# Substitutions in a minibinder against a DUF6924 protein

The target is a DUF6924 domain-containing protein from Actinomycetes.

Target sequence: MRLSQPPEAATLLLRTDYSDDAAWRTAVAAATAVYENLGYTGFGAALHPVESPELDGLSPADLVQLPRDGYVTLLAVADAQTMRDHTVVLIDLNEYNEQVGRTFRVVPVQLESILANLDLANMDFFTFADSADPDGVFRGFRSPDPTP

Starting binder sequence: NFAIYQINDDLIVKLRLRYDADKNEVEVILKVRDDKTNEETTYEVRVNLKNGVVDPDELLDAVYEAIKDDPDSEELKKFLERYIKRPIFFFPYL

Computed backbone of the complex, before any changes:
Amino acid sequence: MRLSQPPEAATLLLRTDYSDDAAWRTAVAAATAVYENLGYTGFGAALHPVESPELDGLSPADLVQLPRDGYVTLLAVADAQTMRDHTVVLIDLNEYNEQVGRTFRVVPVQLESILANLDLANMDFFTFADSADPDGVFRGFRSPDPTP
Amino acid sequence: NFAIYQINDDLIVKLRLRYDADKNEVEVILKVRDDKTNEETTYEVRVNLKNGVVDPDELLDAVYEAIKDDPDSEELKKFLERYIKRPIFFFPYL
Repeated sequence: MRLSQPPEAATLLLRTDYSDDAAWRTAVAAATAVYENLGYTGFGAALHPVESPELDGLSPADLVQLPRDGYVTLLAVADAQTMRDHTVVLIDLNEYNEQVGRTFRVVPVQLESILANLDLANMDFFTFADSADPDGVFRGFRSPDPTP
Repeated sequence: NFAIYQINDDLIVKLRLRYDADKNEVEVILKVRDDKTNEETTYEVRVNLKNGVVDPDELLDAVYEAIKDDPDSEELKKFLERYIKRPIFFFPYL
């Protein structure tokens, strides 16, 4: 399987758990829903869902090794945990960050703003990844009192 | 760091926004490379924040004026309209 930049301004959302199609559809709906965040109403995260039998059960490390056309610098993943709690995995593929393959999970309400910032390089992947909670889930930037 | 896009077979774009706290501005750096000639042109554009938010129409207008004489300006405009009109202005640090 080969990955390519989608034709629209969207991030690939790769399905890696195929045990429950209804759960997948619900997870996609949650990821693309319109949320209010930081006093603003969004448009929904711009995601391009990808389903293929070849993706079933692949880890982030496996996905990093997939051949890519053009510049695919970010992946979103819906894995088994996504189907249960709707948190989405993000994988950094931007070689300028020198951390290719780094991941964190994100709650649906925060996904659109992260994708938009990364698309314009207003912020870098590691800025969000460094602010994930201890359980690896990014739920928003905390107040000016970050816990070490 | 830059976001990198392949616009067509011959055209590569590197894009970066940066907040300049000293001037209360967002700086857009747009690097346009022709893959056939390996020539790269850099455009820098600055737009003032309004209540911590950059107006996407004002930002696009400023960038369009900067690139208007570029041989690839029409293709660059299409690319920029797809990416800058997204809801980037809902971020805590812009």

All structures and outcomes here come from computational prediction and scoring of the interface, and none has been confirmed by experiment.

## The first and second strands

Round 1 made Y5->F in the binder's first strand and was predicted to weaken binding greatly, so the starting design remained the running best. Y5 had formed a hydrogen bond with the backbone of target D119. Phenylalanine keeps the ring but lacks the hydroxyl, and this variant could not be placed reliably on the target. The hydroxyl may therefore have helped fix the binder's orientation.

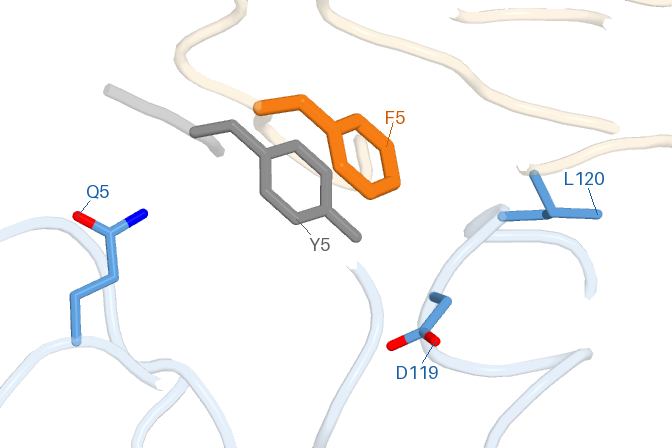
Binder Y5->F near target Q5, D119 and L120, with the old side chain in gray, the new one in orange and target residues in blue. Dashes in these pictures mark polar contacts in a single prediction; the text counts only contacts that most of the models share.

Round 2 tried R18->S in the second strand, a substitution expected to hurt badly, and it was dropped. R18 had no consistent contact with the target in the starting design, yet the serine variant gave no dependable model of the complex. The starting contacts did not explain so large a loss.

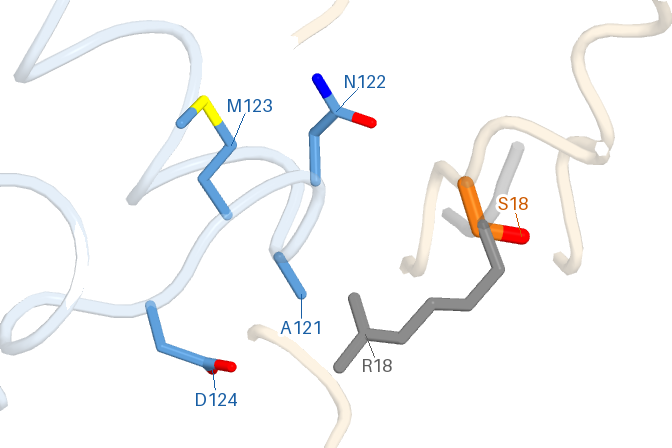
Binder R18->S beside target A121, N122, M123 and D124.

## The second helix and the C-terminal loop

In round 3, R82->Y in the second helix was far inferior by the score and was set aside. The arginine had rested against target E8 and hydrogen-bonded to the backbone of target P7. Tyrosine kept only the E8 contact, and nearby binder R86 lost its hydrogen bond to the backbone of target A9. Binder P92 gained a contact with target M123, and binder N1 rearranged against target D124. A long, positive side chain plausibly suited this acidic loop better than a stiff, neutral ring.

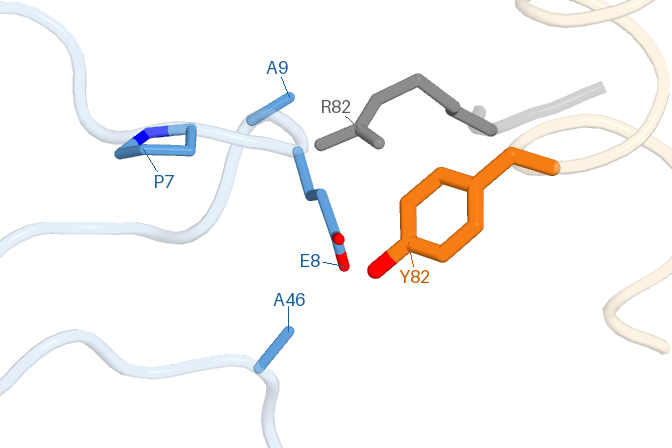
Binder R82->Y with target P7, E8, A9 and A46.

Round 4 introduced F91->Y in the C-terminal loop. It was predicted to strengthen binding and became the running best. F91 had only grazed target L38 and N117. The tyrosine settled against target L38, S113, N117, M123, F128 and F141, and formed a hydrogen bond with S113. Since the only added group was a hydroxyl, that bond probably helped seat the ring among these largely nonpolar neighbors.

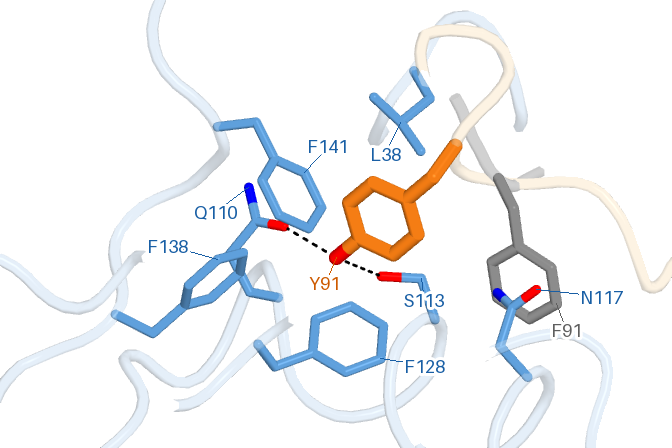
Binder F91->Y among target L38, Q110, S113, N117, F128, F138 and F141.

Y91->R followed in round 5 and was expected to hurt severely, so Y91 stayed. All of the tyrosine's packing and its bond to target S113 disappeared, and the arginine held no lasting contact. Arginine can donate hydrogen bonds, but its charge is costly to bury beside leucine, methionine and phenylalanine. The site appeared to favor a neutral ring with a polar tip.

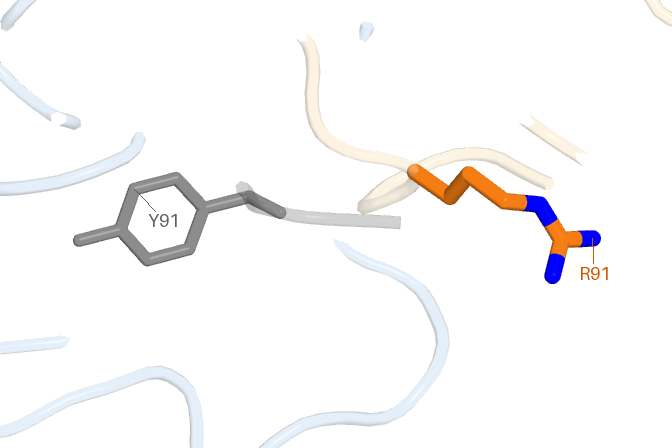
Binder Y91->R, with the old binder overlaid on the new pose and no target residue near enough to be drawn.

## The strands along target Y71, Y96 and D119 to D124

Round 6 applied Y5->F to the design carrying Y91, and the result was far inferior by the score to that running best. Removing the hydroxyl that bonded to the backbone of target D119 again left no trustworthy pose. The gain at binder position 91 evidently could not make up for it, and Y5 was retained.

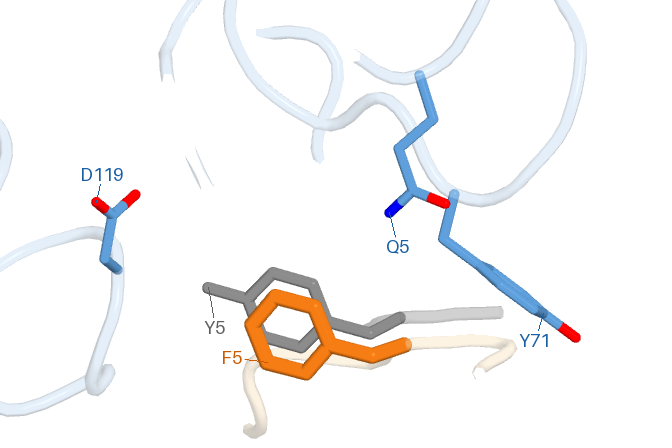
Binder Y5->F alongside target Q5, Y71 and D119.

Round 7, R18->N, was predicted to weaken binding sharply and was not kept. In the running best, unlike the starting design, R18 had clear partners on the target: it hydrogen-bonded to the backbone of A121 and N122, lay against N122 and formed a salt bridge with D124. Asparagine merely brushed N122, although binder V53 picked up a contact with target Y40. The shorter, neutral side chain probably lacked both the reach and the charge to stand in for arginine.

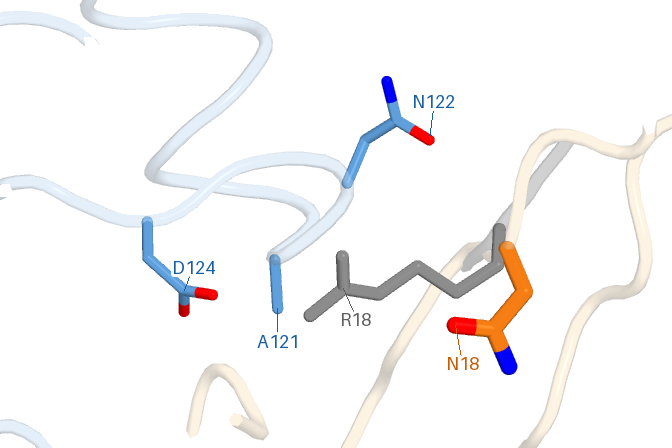
Binder R18->N facing target A121, N122 and D124.

Round 8 tested L17->Y, also in the second strand. This was expected to hurt greatly, and leucine stayed. L17 had packed against target L120 while its backbone hydrogen-bonded to the backbones of target L120 and N122, much as paired strands do. With tyrosine, the prediction did not settle on a pose. Backbone bonds need close approach, which the bulkier ring may have obstructed.

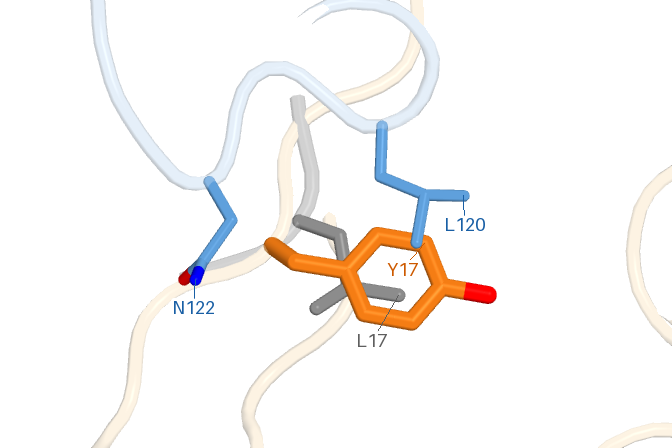
Binder L17->Y next to target L120 and N122.

The substitution in round 9, I4->V in the first strand, was inferior by the score and was discarded. Both residues lay against target Y71 and Y96, so the contacts alone did not account for the loss. Valine is one carbon smaller and may have filled the space by these rings less completely.

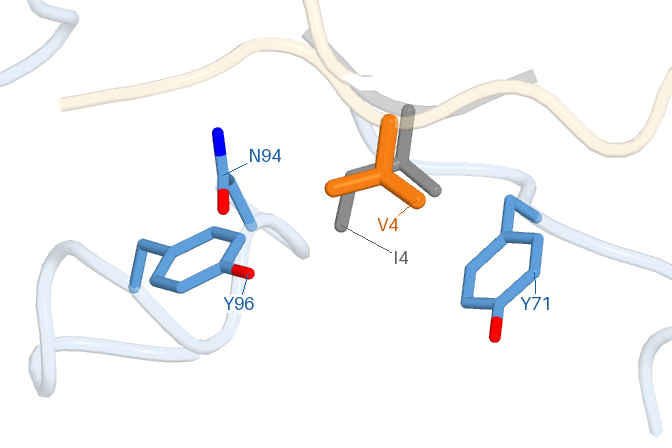
Binder I4->V with target Y71, N94 and Y96.

For round 10, L15->M in the second strand was predicted to weaken binding, leaving the running best unchanged. Methionine met target L120 just as leucine had, so no lost partner explained the result. One possibility is that a branched, less flexible side chain fitted this nonpolar spot better.

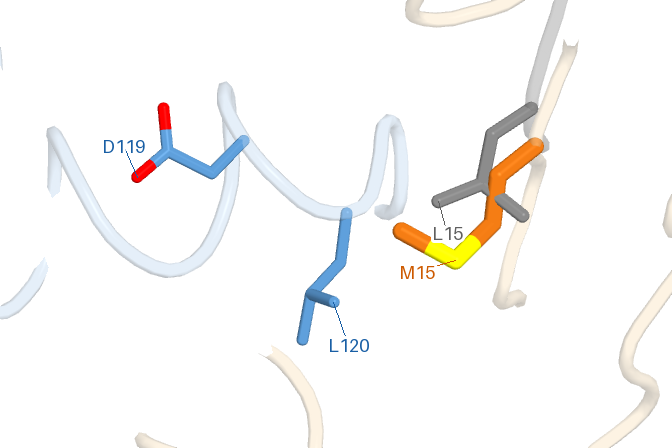
Binder L15->M close to target D119 and L120.

## The C-terminal loop and the second strand around target N122

Round 11 made F90->E in the C-terminal loop, which left predicted binding about the same and was not carried forward. F90 had been in only marginal contact with target L38 and Y40, and glutamate was similarly loose against target Y40 and N117. Binder Y91 stopped packing against target L38 and M123, while binder N1 gained a hydrogen bond to the backbone of target Y96. That a charged residue could replace the ring suggested F90 had contributed little.

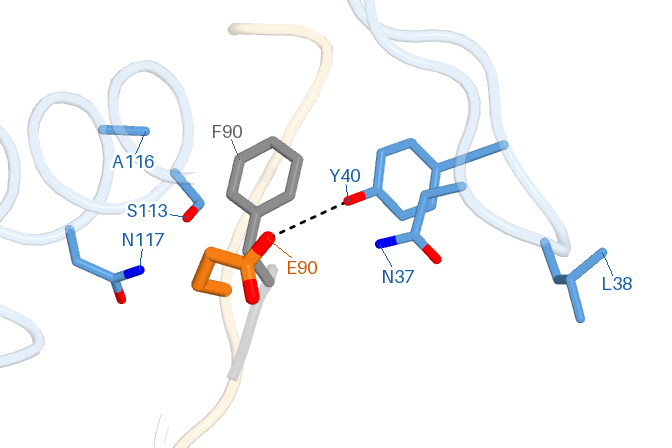
Binder F90->E near target N37, L38, Y40, S113, A116 and N117.

In round 12, R18->H was far inferior by the score, and arginine was kept. Its backbone-directed bonds to target A121 and N122, its packing on N122 and its salt bridge with target D124 all vanished, with no stable histidine contact in their place. Histidine is shorter and mostly neutral at physiological pH. Together with the serine and asparagine results, this pointed to a need for length and positive charge, though the rounds did not separate the two.

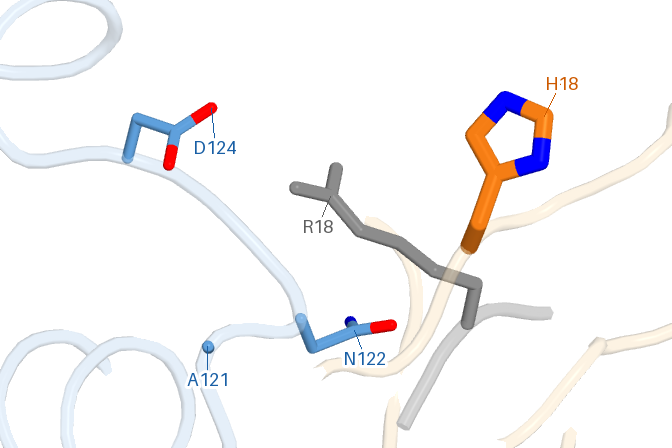
Binder R18->H opposite target A121, N122 and D124.

Round 13 brought F90->L, which was expected to help and joined Y91 in the running best. Where phenylalanine had skimmed target L38 and Y40, leucine packed against target N122. Other contacts appeared too: binder F89 with target L38, binder V53 with target Y40, and a hydrogen bond from binder R82 to the backbone of target P7. A compact nonpolar side chain may have let the loop sit more closely than either the ring or the glutamate had.

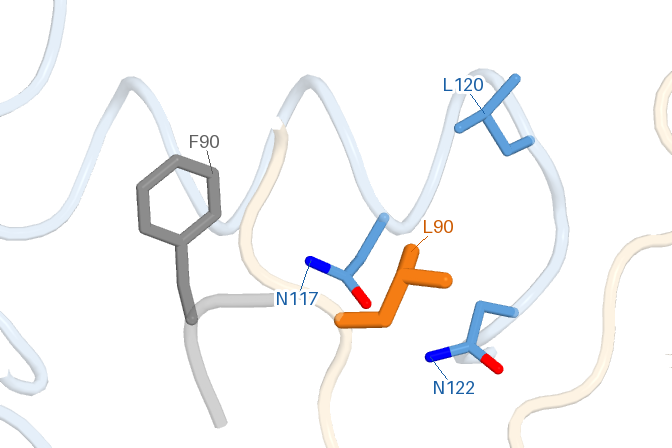
Binder F90->L with target N117, L120 and N122, the old binder overlaid on the new pose.

## The contacts with target F43 and Y96

P87->A in round 14, another C-terminal loop substitution, was predicted to weaken binding and was not adopted. Proline had rested on target F43, whereas alanine only just reached target L120. Binder Y83 gained a contact with target L120, and binder R86 met target A116 and bonded to the backbone of target L115. However, binder F2 lost its contacts with target N94 and Y96, and binder L15 left target L120. Proline restricts the backbone, so these scattered changes suggested that it had helped hold the loop, and with it the binder, in position.

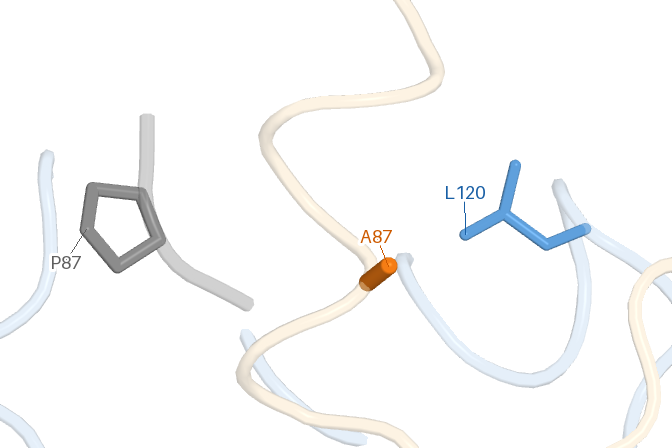
Binder P87->A by target L120, with the old binder superimposed on the new pose.

Round 15 placed F2->W in the N-terminal loop. It was inferior by the score, and F2 remained. Tryptophan preserved the backbone hydrogen bond to target N94 and the packing against target Y96. Binder N1 gained a bond to the backbone of Y96, and binder L17 packed against target N122. Yet binder L17 and Y19 lost their backbone bonds to N122, and binder R18 lost its salt bridge with target D124. The larger ring may have nudged the second strand out of alignment.

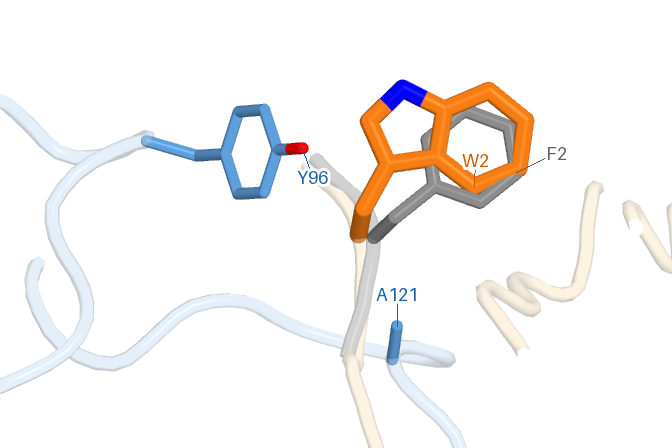
Binder F2->W near target Y96 and A121.

## What the predictions favor at this interface

The best design overall came from round 13 and carried F90->L + F91->Y. It was far superior by the score to the starting design, and its interface was predicted with confidence.

Final binder sequence: NFAIYQINDDLIVKLRLRYDADKNEVEVILKVRDDKTNEETTYEVRVNLKNGVVDPDELLDAVYEAIKDDPDSEELKKFLERYIKRPIFLYPYL

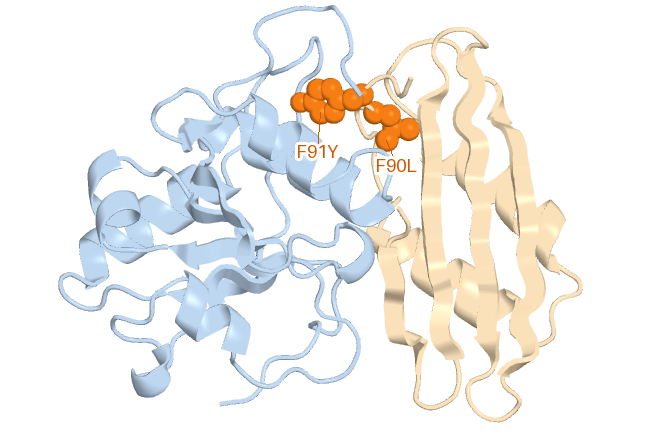
The whole final complex, with the target in pale blue, the binder in pale orange and the side chains that differ from the start as orange spheres.

The predictions favor a binder whose second strand pairs with the target backbone at L120 and N122, with leucine at binder positions 15 and 17 against target L120. They favor the hydroxyl of binder Y5 for the backbone of target D119, and arginine at binder positions 18 and 82 to reach target D124 and P7, respectively. Binder F2 and I4 supply nonpolar packing against the target's Y96 and Y71 patch.

In the binder's C-terminal loop, the predictions favor proline at 87 against target F43 and leucine at 90 against target N122. Position 91 does best with tyrosine, whose ring lies among target L38, M123, F128 and F141 while its hydroxyl can bond to target S113.

They argue most strongly against removing the hydroxyl at binder position 5, putting short, neutral residues at 18, placing tyrosine at 17 or 82, and introducing arginine at 91. Alanine at 87 and even the conservative substitutions at 2, 4 and 15 also lowered predicted binding, so keeping the same contact partners does not guarantee an equally good fit.